Scientist: The target is an ATP-binding cassette domain-containing protein from Campylobacter concisus, possibly just one domain of it. The site spans strands, a helix and nearby loops, and the binder is a nanobody.

Target sequence: MVRSSLRELISYPNKNEQNDSEIYKILARVGLNKFKNLDEILDYPKIMSEGEAQRLNFARVYLAKPKFLFLDEATSALDNTSAAKILKNLKSDFKELGVMMITHQRELFELFDEVIDIKSE

Starting nanobody: QVQLVESGGGLVQAGGSLRLSCAASGFTLSSYAMAWFRRAPGKEREFVAAIRSRTGRTYYTDSVKGRFTISRDHAKNTVSLQMNSLRPEDTAVYYCARPILPSGSNNFDAFDYWGQGTRVTVSA

Predicted structure:
């Protein structure tokens, strides 16, 4: 089902237990604050740009609070400034979160503890 | 209901080989990226290897590249880690992990399901 509320979309597969104020803070934190109605039913995959869809994935991190992220070109539709801001915010907001990122955006490398030149085969 | 059970650990001499296995239940392995992590005594958990759901591409940390091979068996719903040319530095508890969501088009995997781990000890 591609039609849903934004509340459902960012919470899936878990139930959302955050109040609306917290959800709006998360949306602002990842640059999705243009969406003002959490309960409006839309075909969000169809109306969101690729960059907005990438930001939505990061919004899900704030709700799900996973222990490790594996990101394979997960900010490719974002400019370097926006991608860096999201990653910096994640590092600041989640001290115990491990992140491994594969990216062609070389400007992001300085945000990581280690940079490894890898060939995936 | 998601369960990951690692096995195949043990004591092995340096230069030896072990094959770790991760039995998955409560989900279809083929829909998810899967990864192996390890935690050496007194150290933080570190990434070892991953295999992507959609492409089957594999990724390895530098210290194990060329020595370790991650693979999966869809019929048995298992992920394996073949570890060759083992070194004392590979001594750790090894964990199998799964992301919260199935792999989507955006290549974003947030790992939060973990097994209890299997201990590997490599003696000099």
């Amino acid at each position: 089902m591609v039609r849903s509320s934004l509340r459902e979309l960012i919470s899936y597969p878990n139930k959302n237990e955050q109040n609306d104020s917290e959800i709006y803070k998360i949306l602002a934190r990842v640059g999705l604050n243009k969406f003002k109605n959490l309960d409006e039913i839309l075909d969000y995959p169809k109306i969101m740009s690729e960059g907005e869809a990438q930001r939505l994935n990061f919004a899900r991190v704030y709700l799900a609070k996973p222990k490790f992220l594996f990101l394979d070109e997960a900010t490719s539709a974002l400019d370097n400034t926006s991608a860096a801001k999201i990653l910096k915010n994640l590092k600041s907001d989640f001290k115990e979160l491990g992140v491994m990122m594969i990216t062609h955006q070389r400007e992001l490398f300085e945000l990581f503890d280690e940079v490894i030149d890898i060939k995936s085969e | 209901q998601v369960q990951l059970v690692e096995s195949g650990g043990g004591l092995v001499q340096a230069g030896g080989s072990l094959r770790l296995s991760c039995a998955a239940s409560g989900f279809t392995l083929s829909s998810y990226a899967m990864a192996w992590f390890r935690r050496a005594p007194g150290k933080e958990r570190e990434f070892v290897a991953a295999i992507r759901s959609r492409t089957g591409r594999t990724y390895y940390t530098d210290s194990v590249k060329g020595r370790f091979t991650i693979s999966r068996d869809h019929a048995k719903n298992t992920v394996s880690l073949q570890m060759n040319s083992l070194r004392p530095e590979d001594t750790a508890v090894y964990y199998c992990a799964r992301p919260i969501l199935p792999s989507g088009s955006n290549n974003f995997d947030a790992f939060d399901y973990w097994g209890q781990g299997t201990r590997v000890t490599v003696s000099a």

How do they meet?

Colleague: All structures and binding effects here are computed, not measured in experiments. With each chain numbered sequentially, the nanobody's CDR3 loop makes backbone hydrogen bonds along the target strand from K67 to D72. Framework and CDR2 side chains also cover that strand. Each design edits the parent, the best so far.

Scientist: What does A110G in CDR3 do?

Colleague: It is predicted to impair binding. A110 rests against target P66, whereas the glycine design has no reliable placement. Losing the methyl group may both remove packing and loosen the backbone.

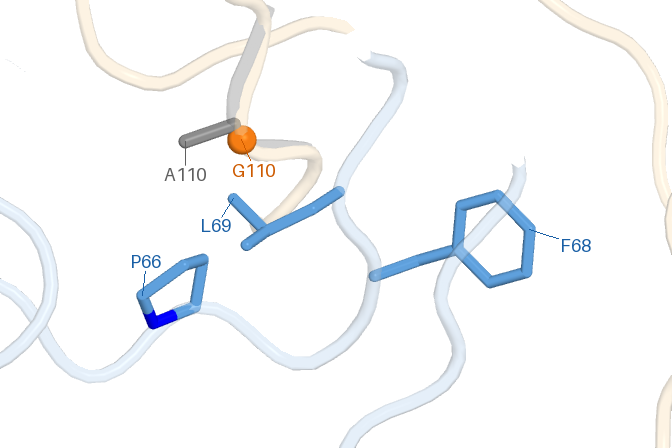
A110G is shown near target P66 and F68, with the old side chain gray, the new residue orange and target residues blue. Throughout, dashed lines are the polar contacts of just the one model drawn; a bond that most other predictions lack is treated as absent in the text.

Scientist: And F108W, in the same loop?

Colleague: That design is inferior by the score. F108 nestles between target helix residues N57, F58 and V61 and strand residues L69 and L71. Tryptophan reaches target R60 but loses F58 and L71, suggesting it is too bulky to sit as deeply.

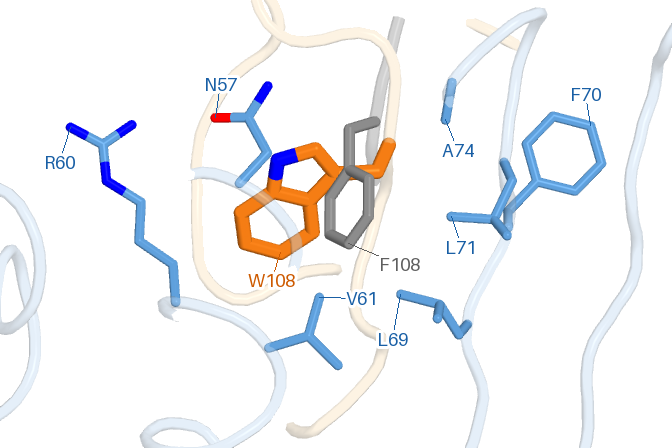
F108W is shown with target N57, R60, V61, L69 and L71.

Scientist: What about F108L together with A50L and Y59I in CDR2?

Colleague: They are predicted to improve binding, and this design becomes the parent. L108 keeps phenylalanine's partners, L50 and I59 stay against target F70, and position 59 gives up target I102. Binder I100 also gains target A64. Aliphatic side chains plausibly suit these nonpolar surfaces, but no single edit can take the credit.

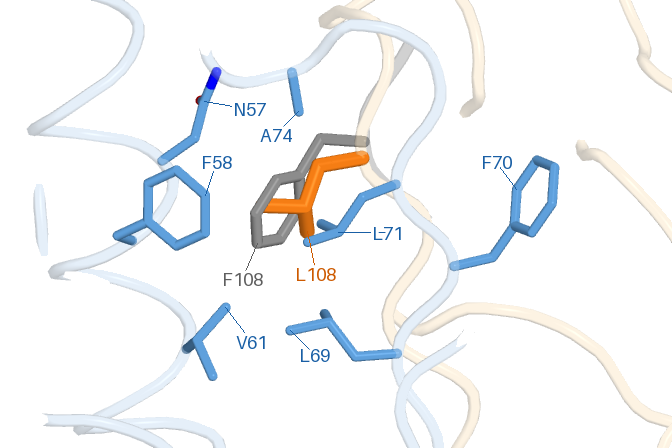
F108L appears among target N57, F58, V61, L69 and L71.

Scientist: How do I100G and F111Y, both in CDR3, fare?

Colleague: The design is far less likely to bind, by the model. In the parent, I100 touches target P13 and A64, while F111 lies against target F68 and bonds to the backbone of K67 and F68. The edited nanobody cannot be placed confidently, and either edit could be responsible.

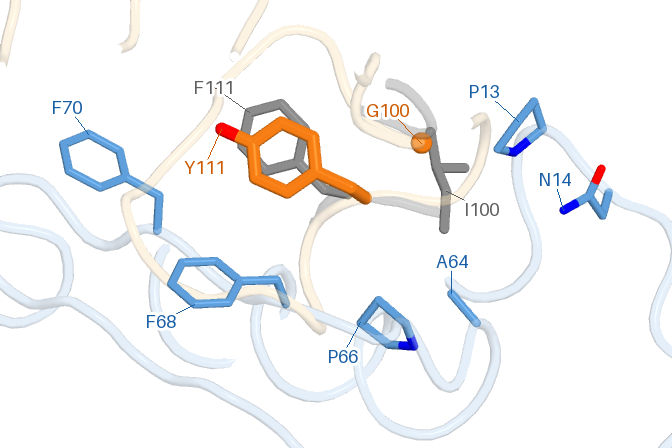
I100G and F111Y are overlaid on the parent's pose near target P13, A64, F68 and F70.

Scientist: What happens with N107T in CDR3?

Colleague: Predicted binding is essentially unchanged, so the parent stays. Threonine keeps the backbone-to-backbone hydrogen bond with target D72. It loses asparagine's additional hydrogen bond and packing there, but a new contact with target A74 may compensate.

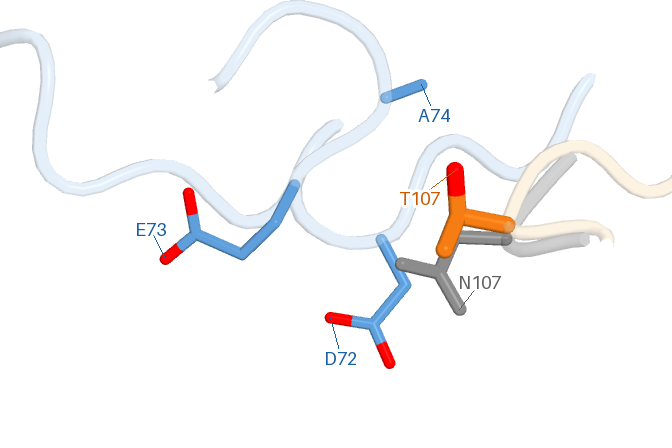
N107T is shown beside target D72, E73 and A74.

Scientist: Suppose R57K in CDR2 comes with I100V and N107Y?

Colleague: That combination is predicted to impair binding. Position 57 trades a salt bridge with target D72 for contact with E121, and the shorter V100 loses target A64. Y107 keeps the backbone pairing with D72 but lacks asparagine's extra hydrogen bond. Any of these losses could matter.

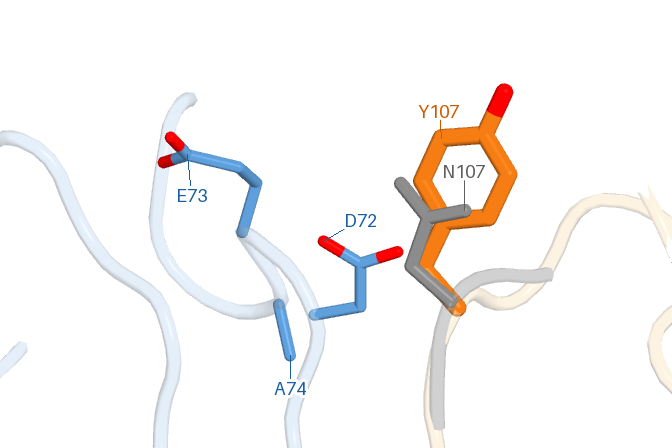
N107Y appears next to target D72, E73 and A74.

Scientist: And F111Y alone?

Colleague: It is far inferior by the score. Phenylalanine's hold on target K67 and F68 gives way to an uncertain pose. Tyrosine adds only a hydroxyl, which may lack room or a hydrogen-bond partner here. This edit could account for the result with I100G, leaving that glycine's effect unknown.

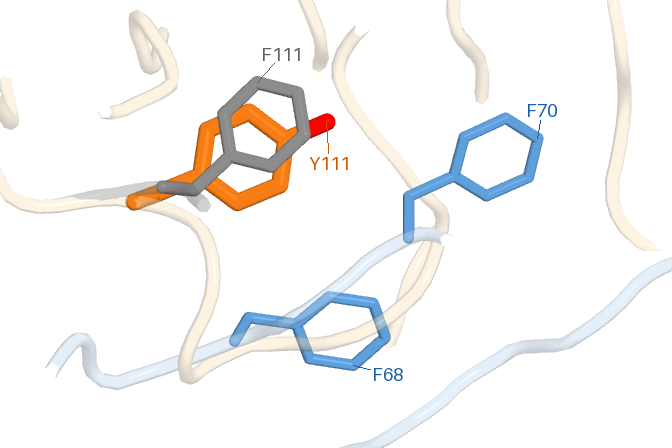
F111Y is superimposed on the parent's pose beside target F68 and F70.

Scientist: What does L101I in CDR3 change?

Colleague: The design is about as likely to bind, by the model, and is not kept. Leucine touches target Y12, while isoleucine touches R60 instead, apparently an even exchange.

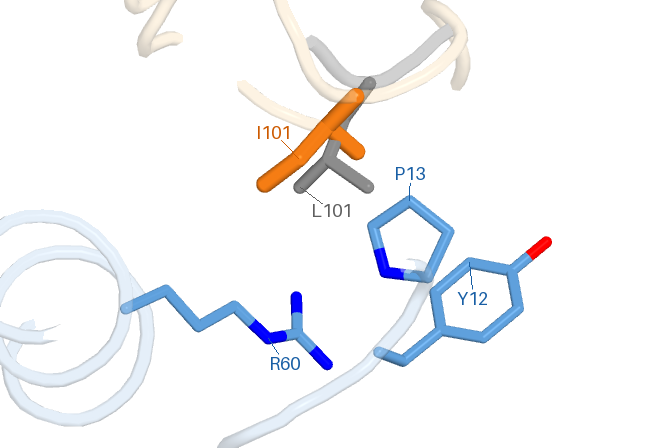
L101I is shown with target Y12, P13 and R60.

Scientist: How about L101M, N107R and F111Y?

Colleague: Together they are predicted to impair binding severely. The parent's residues engage target Y12, D72, K67 and F68, but this design finds no dependable pose. F111Y does that alone, so the other edits cannot be judged.

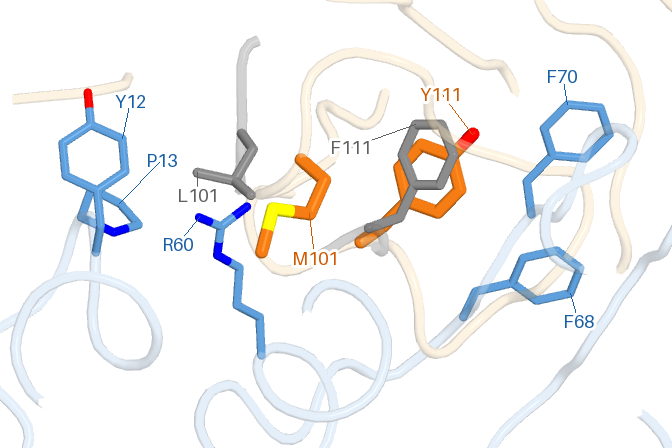
L101M and F111Y are laid onto the parent's pose near target Y12, R60, F68 and F70.

Scientist: What about N107I?

Colleague: The model makes it much less likely to bind. Asparagine's hydrogen bonds to target D72 disappear, and isoleucine only grazes F70, L71, D72 and A74. Threonine is also branched and is tolerated, so the added bulk or lost polarity is the likelier cause.

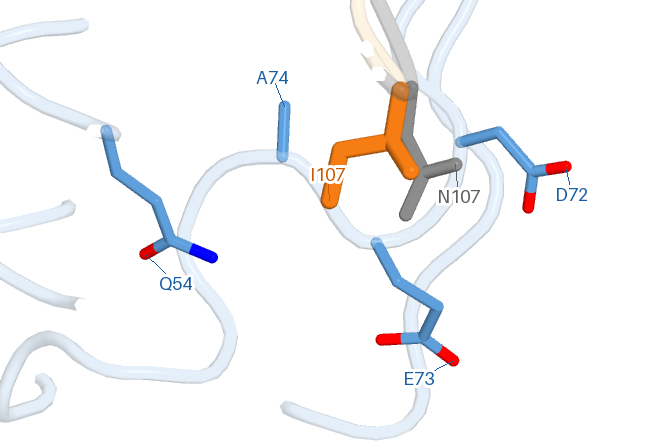
N107I appears with target Q54, D72, E73 and A74.

Scientist: What follows from L108F and D109W in CDR3?

Colleague: The design is superior by the score and becomes the parent. The restored F108 has the same partners as leucine. W109 keeps aspartate's backbone bond to target F70 and adds packing against F70 and D72. Binder F47 gains target F70, while F111 loses its packing on target F68. Covering F70 and removing a negative charge near D72 may help, though neither edit is isolated.

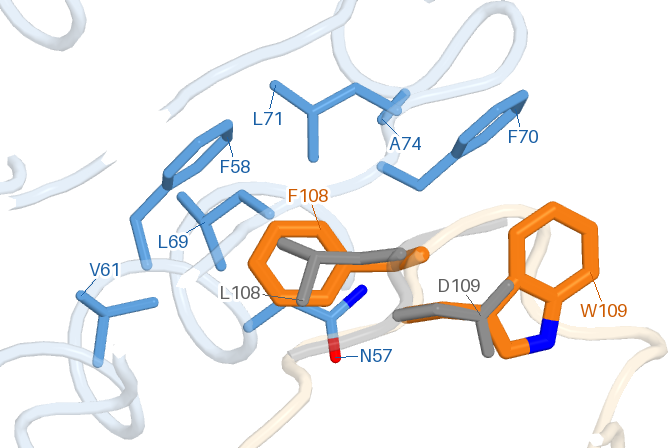
L108F and D109W are shown with target F58, V61, L69, F70 and L71.

Scientist: And T58V in CDR2, with N107D and F108P?

Colleague: These are predicted to impair binding greatly. The nanobody adopts a different pose. Position 58 loses its faint touch on target E121, D107 leaves target D72 and merely brushes R55, and P108 makes no lasting contact. Proline may distort the loop and leave the pocket empty, while D72 may repel the aspartate.

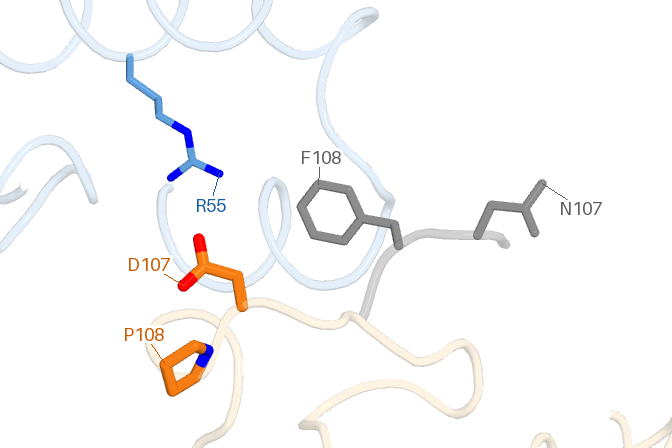
F108P and N107D are shown with target R55, with the parent laid onto the new pose.

Scientist: What does D112V in CDR3 do?

Colleague: It makes the design more likely to bind, by the model, and is carried forward. Valine keeps the contact with target P66 and adds A64, a nonpolar patch that probably suits it better than a carboxylate. Binder F47 also picks up target F68, although binder R45 comes near the similarly charged target K67.

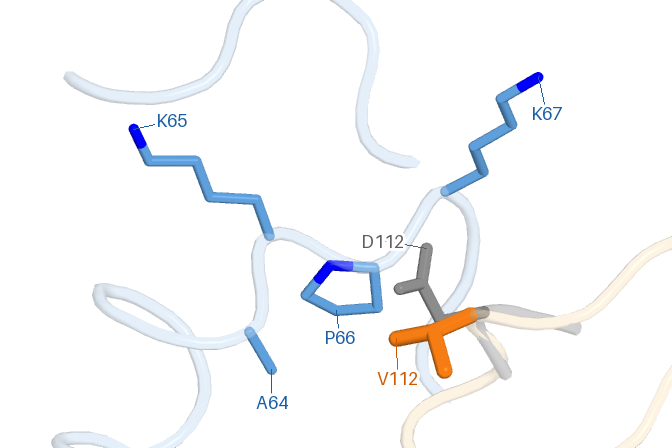
D112V appears beside target A64, K65, P66 and K67.

Scientist: How do I100W, N107Y and F111M fare together?

Colleague: By the score, they are far inferior. W100 adds target Y12 and R60 to isoleucine's partners, and Y107 and M111 retain the parent's contacts. Only binder F47's packing on target F68 is lost, so the contacts do not explain so large a drop.

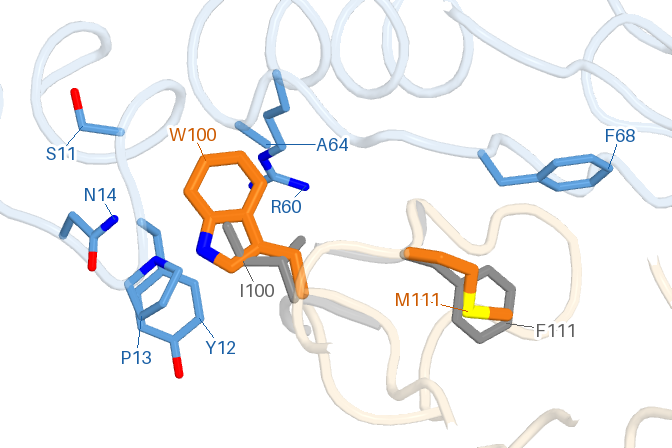
I100W and F111M are shown with target Y12, P13, R60, A64 and F68.

Scientist: And I100L with N107I?

Colleague: The pair is predicted to impair binding. L100 still touches target P13 and A64, and here I107 keeps the backbone bond and packing with target D72. Binder F47 again loses target F68. The earlier result casts suspicion on N107I, but these contacts do not settle the cause.

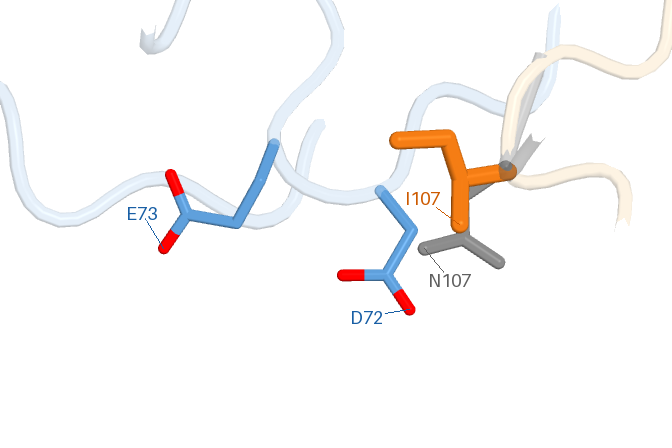
N107I is shown next to target D72 and E73.

Scientist: Which design is best overall?

Colleague: The one carrying A50L, Y59I, D109W and D112V, with position 108 back to phenylalanine. It is far superior to the start by the score, and its interface is confidently predicted.

Final nanobody: QVQLVESGGGLVQAGGSLRLSCAASGFTLSSYAMAWFRRAPGKEREFVALIRSRTGRTIYTDSVKGRFTISRDHAKNTVSLQMNSLRPEDTAVYYCARPILPSGSNNFWAFVYWGQGTRVTVSA

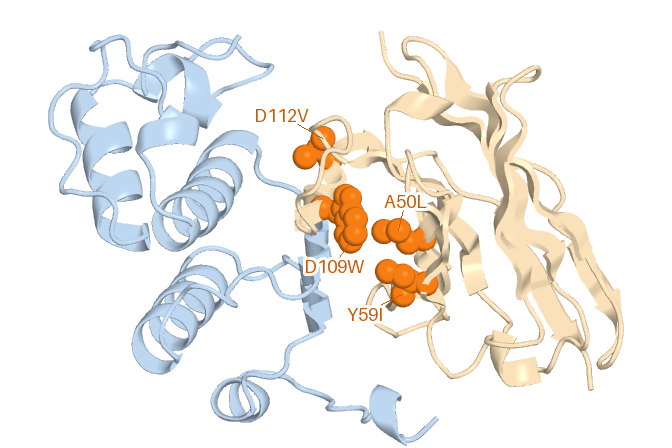
The whole complex shows the target in pale blue and the nanobody in pale orange, with A50L, Y59I, D109W and D112V as orange spheres.

Scientist: So what does this target want from a binder?

Colleague: The predictions favor a CDR3 whose backbone pairs with the target strand through positions 107, 109 and 111, surrounded by fitted nonpolar side chains. They favor phenylalanine or leucine at 108 between helix and strand, phenylalanine at 111 against target F68, and alanine at 110 and valine at 112 beside target P66. Position 107 suits the small, polar asparagine or threonine, and 101 accepts leucine or isoleucine. Binder L50, I59 and W109 are supported only in combinations, and I100 stays, though it is never edited alone.

They disfavor tryptophan at 108, glycine at 110, isoleucine at 107 and tyrosine at 111, where even one added hydroxyl is predicted to impair binding sharply.